User: How can a small helical binder grip a mostly helical surface where nonpolar side chains lie among charged and polar ones? The target is the flagellar protein FliJ from Ralstonia pickettii.

Target: MDELLRALASLQRSVVETETGLERLRAQYKDQSRAAADAAKMRLDVNAYRQGLRWLTALQAVMQEENAKLQALLEERVEVQAAYVTQQQKLDAMDQHRDDCIADYALEQSRRASAQADQDWIMRQGQPMLGADV

Starting minibinder: MSISEKEMEELEKELKKLDEKHSSLAKELKNNAHKMSHDELEKLVEEGTKTYKEILKVAEKMKS

Model: It has to cover the nonpolar patches while leaving the polar groups a partner or access to water. All structures and outcomes here are computed, not measured, and may be mistaken. Each step alters the best binder so far, called the parent, and the contact partners I name belong to FliJ.

User: The first step pairs L56M with K63M. Binder Leu56 rests against target Ala35, Ala39 and Leu44, while Lys63 hydrogen-bonds to the target's Met42 backbone. What happens?

Model: The modelled interface deteriorates, so the parent stays. Met56 keeps those neighbours and adds Asp38, while Met63 lies against Arg43 and Leu44 without the hydrogen bond. Losing that bond or leucine's branched shape may be costly, but the effects cannot be separated.

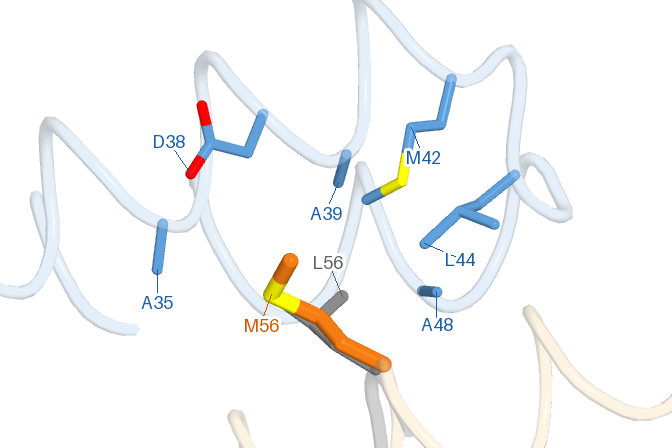
L56M amid target Ala35, Asp38, Ala39 and Leu44, with the old side chain gray, the new one orange and target residues blue. These views use one predicted model apiece and draw its polar contacts as dashes; only those that persist from model to model count as bonds in the text.

User: What about Y52L with K63Q? Besides changing Lys63, this replaces binder Tyr52, which touches target Gln32, Ala35, Ala36, Ala48, Gln51 and Gly52 and hydrogen-bonds to the Ala48 backbone.

Model: The pair underperforms badly in silico and is dropped. No reliable bound arrangement emerges, so there are no new contacts to read. Leucine lacks tyrosine's broad ring and hydroxyl, which may contribute, but neither substitution can be blamed alone.

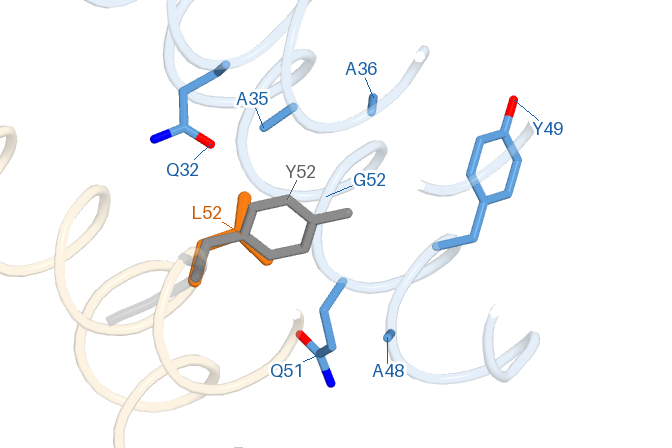
Y52L with target Gln32, Ala35, Ala36, Ala48 and Gly52.

User: Binder Thr49 only grazes target Gln28, Asp31, Gln32 and Trp55. How does T49N fare?

Model: The modelled interface improves, and this becomes the parent. Asn49 hydrogen-bonds to the Gln28 backbone and to Trp55, and leans on Gln32. Its amide reaches farther than threonine's hydroxyl and can both donate and accept, which probably suits this polar spot.

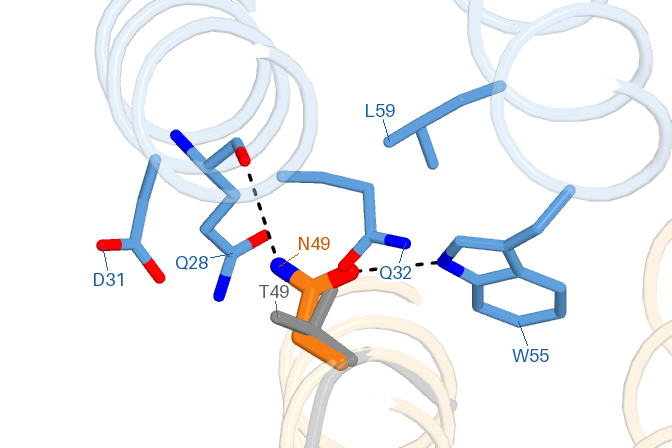
T49N near target Gln28, Gln32 and Trp55.

User: Next is L29F. Binder Leu29 nestles among target Trp55, Ala58, Leu59 and Val62.

Model: Here the modelled interface deteriorates sharply, and leucine stays. Phe29 touches the same residues, while binder Leu25 loses contact with Trp55. The contacts alone do not explain so large a drop, though a rigid ring may be too bulky here.

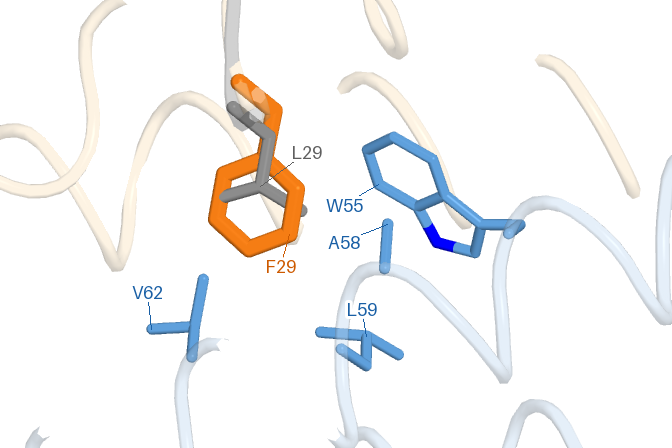
L29F among target Trp55, Ala58, Leu59 and Val62.

User: Binder Lys53 forms a salt bridge with target Asp31. What does K53F do?

Model: It performs about like the parent in silico and is not kept. Phe53 trades the bridge for contact with Ala35, while binder Tyr52 loses some packing. The ion pair seems dispensable, perhaps because water competes for such charges.

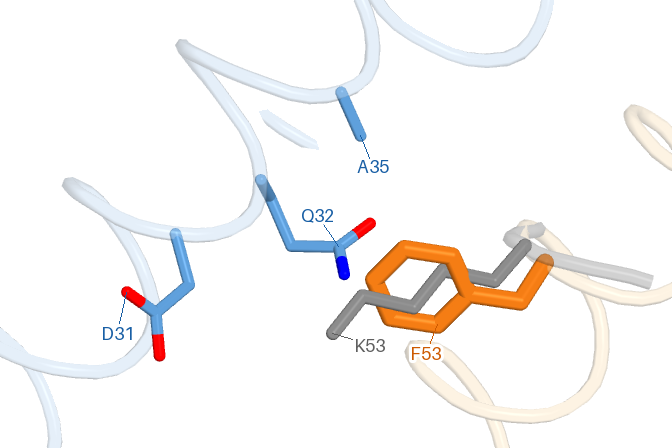
K53F beside target Asp31 and Ala35.

User: And D19P? Binder Asp19 touches target Gln51 and hydrogen-bonds to it.

Model: The modelled interface holds level, so the parent stands. Pro19 bonds to Gln51 through its own backbone, and some packing disappears elsewhere. Proline usually strains a helix, but no net cost shows, and the carboxylate appears unnecessary.

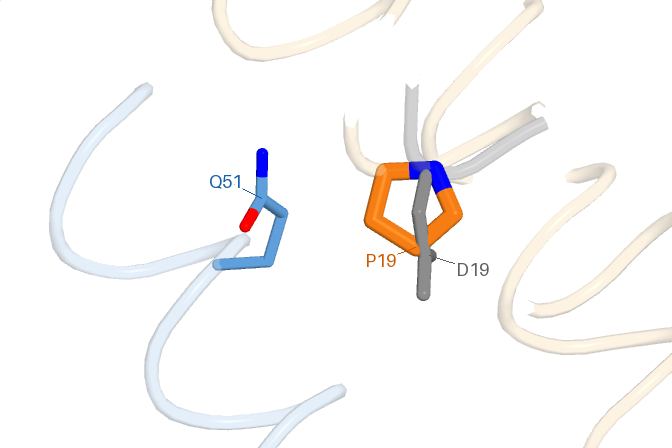
D19P next to target Gln51.

User: A33V enlarges binder Ala33, which touches target Val62. What follows?

Model: There is little difference in silico, and alanine remains. Val33 reaches Glu65 as well as Val62, but the losses elsewhere include binder His38's hydrogen bond to Glu66. Gains and losses may cancel.

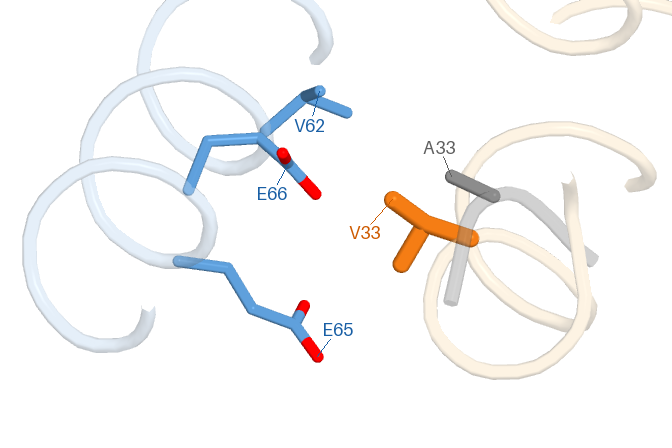
A33V near target Val62 and Glu65.

User: How about K53R, again at the binder lysine that pairs with target Asp31?

Model: It matches the parent in silico and is set aside. Arg53 hydrogen-bonds to the Asp31 backbone instead of forming the salt bridge. Together with the phenylalanine result, this suggests a tolerant position.

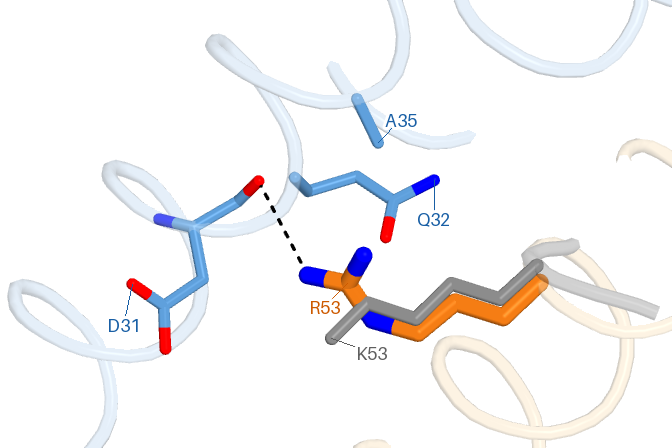
K53R with target Asp31, Gln32 and Ala35.

User: Now take L41K with E46Y. Binder Leu41 lies against target Val62, and Glu46 just brushes target Gln28.

Model: The modelled interface is essentially unchanged, so neither is adopted. Lys41 forms a salt bridge with Glu66 but sits near the positive Lys69, and Tyr46 still scarcely reaches Gln28. Repulsion and lost packing at Val62 plausibly offset the new attraction.

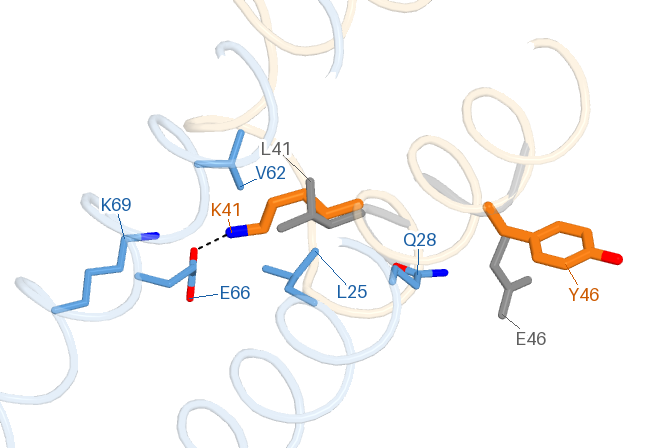
L41K and E46Y with target Gln28, Val62, Glu66 and Lys69.

User: Another step combines A26Y and A59L. Binder Ala26 touches target Trp55, while Ala59 hardly meets target Leu44 and Ala48.

Model: This design outperforms the parent in silico and replaces it, with Asn49 retained. Tyr26 spreads across Arg54, Trp55 and Ala58, and binder Leu59 reaches Asp45. Binder Glu46 also gains a hydrogen bond to Gln28. The larger side chains probably cover surface the alanines leave open, though neither can take the credit alone.

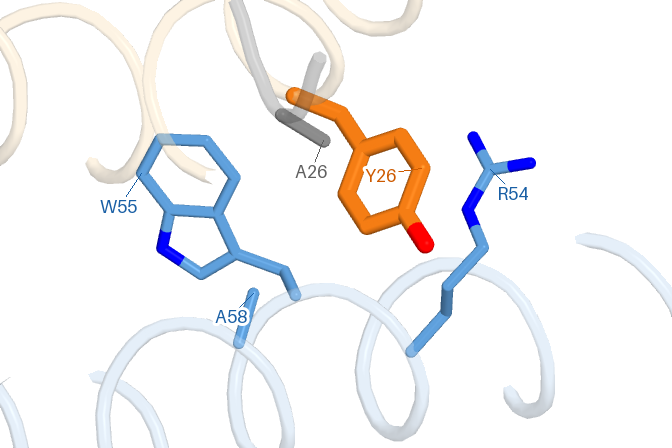
A26Y against target Arg54, Trp55 and Ala58.

User: What of Y52W? In this parent, binder Tyr52 contacts target Gln32, Ala35, Ala36, Ala48 and Gly52, and bonds to the Ala48 backbone.

Model: The two come out even in silico, and tyrosine stays. Trp52 keeps the backbone bond and much of the packing, touching Gln51 in place of Ala48, although binder Glu46 and Asn49 lose their bonds to Gln28. The small alanines and glycine apparently leave room for either ring.

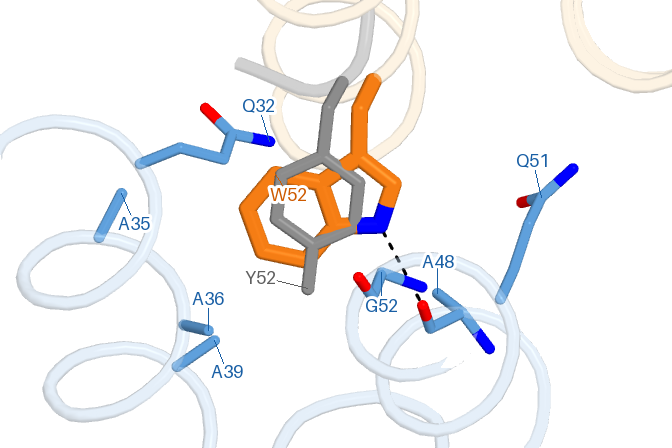
Y52W among target Gln32, Ala35, Ala36, Ala48, Gln51 and Gly52.

User: And Y52G, with the same binder tyrosine and the same starting contacts?

Model: The modelled interface deteriorates, so the parent is retained. Gly52 of the binder makes only faint contact with Gln32, and binder Leu56 loses Ala35. This single substitution supports a role for the ring and its hydrogen bond, though glycine may also loosen the helix.

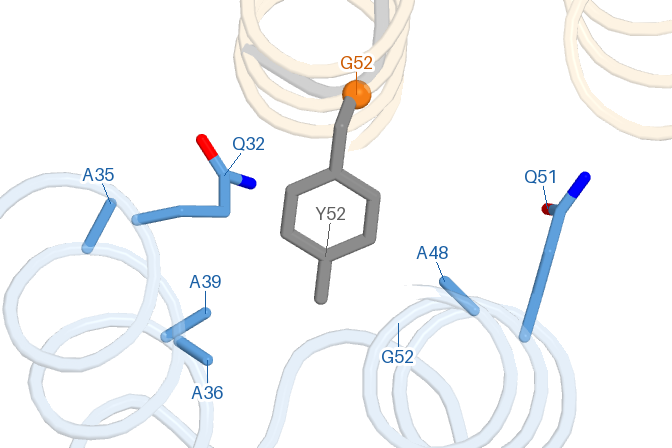
Y52G with target Gln32, Ala35, Ala36 and Ala48.

User: Consider L29R with K63G. Binder Leu29 sits among target Trp55, Ala58, Leu59 and Val62, while Lys63 now touches target Leu44 and bonds to the Arg43 backbone.

Model: This underperforms by a wide margin in silico and is discarded. The prediction settles on no trustworthy complex. A long, charged arginine probably fits poorly in the nonpolar site that also disfavors phenylalanine, but removing the lysine may contribute.

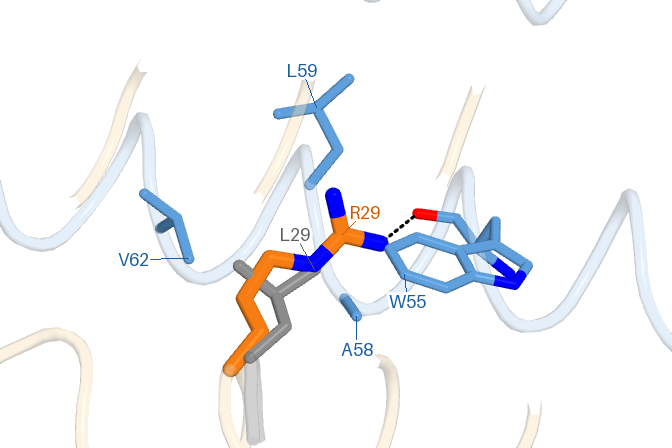
L29R among target Trp55, Ala58, Leu59 and Val62.

User: Binder Glu42 makes a salt bridge with target Arg24. What comes of E42F?

Model: The modelled interface neither improves nor deteriorates, and the parent stays. Phe42 lies against Arg24 and Gln28, while binder Asp39 takes over the bridge to Arg24, which may compensate.

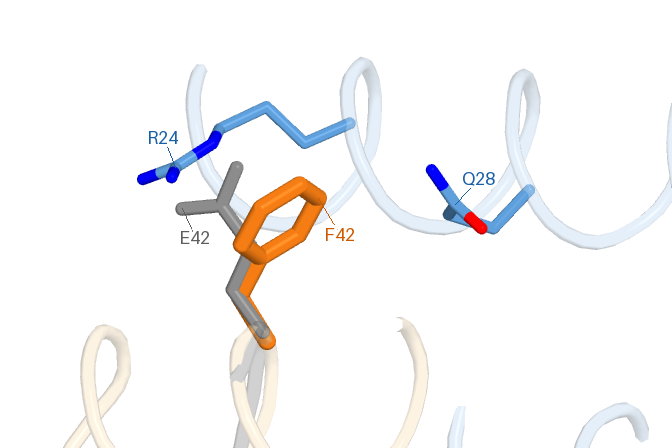
E42F beside target Arg24 and Gln28.

User: Does E42I, replacing that same Arg24 partner, behave any differently?

Model: It too ties with the parent in silico and is not carried forward. Ile42 touches target Arg24 and Leu25, with no replacement bridge appearing. Nonpolar contact therefore seems able to stand in for the ion pair.

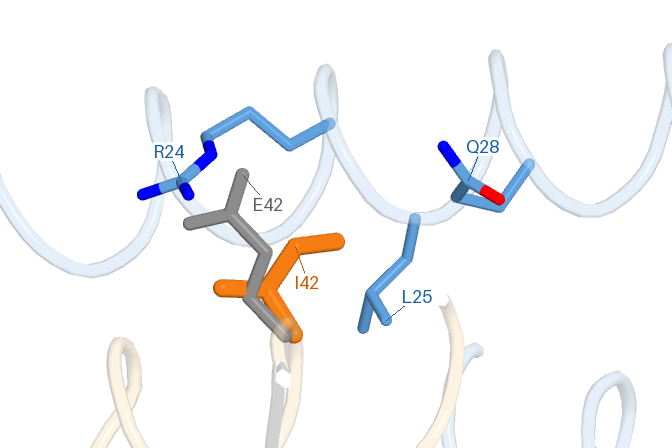
E42I with target Arg24, Leu25 and Gln28.

User: What about K63R? The parent's Lys63 bonds to the target's Arg43 backbone and touches Leu44.

Model: No real change appears in silico, so lysine remains. Arg63 hydrogen-bonds to the Met42 backbone instead. Either long, basic side chain seems able to donate to this loop region.

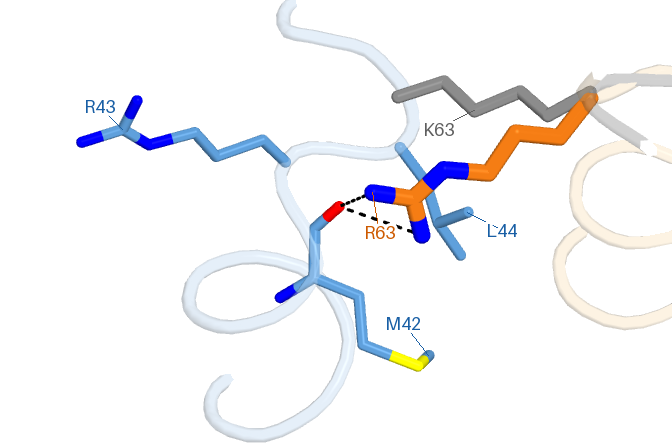
K63R near target Met42, Arg43 and Leu44.

User: Which design is best overall?

Model: It is the one carrying T49N, A26Y and A59L, which outperforms the start in silico and has a confidently predicted interface.

Final minibinder: MSISEKEMEELEKELKKLDEKHSSLYKELKNNAHKMSHDELEKLVEEGNKTYKEILKVLEKMKS

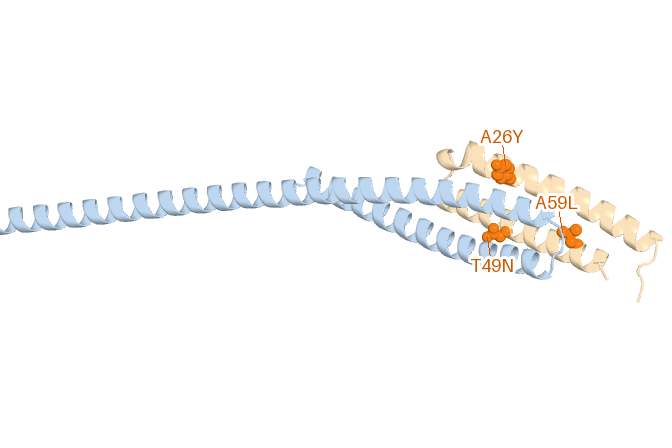
The final complex, with the target pale blue, the binder pale orange and side chains that differ from the start as orange spheres.

User: So what does this target want from a binder?

Model: The predictions favor leucine at binder position 29, against target Trp55, Ala58, Leu59 and Val62. At binder position 52 they favor an aromatic ring with a hydrogen-bond donor, tyrosine or tryptophan, lying over the target's small residues and reaching the Ala48 backbone. Position 49 prefers asparagine to threonine, linking target Gln28 and Trp55.

Binder Tyr26 and Leu59 are favored as a pair. Keeping binder Leu56 and a lysine or arginine at 63 is the cautious choice, since the evidence against alternatives comes only from combined substitutions. Binder positions 19, 33, 42 and 53 tolerate the changes tried, and the salt bridges to target Arg24 and Asp31 look optional. The predictions argue against a bulky ring at 29, probably a charge there too, and against stripping away the ring at 52.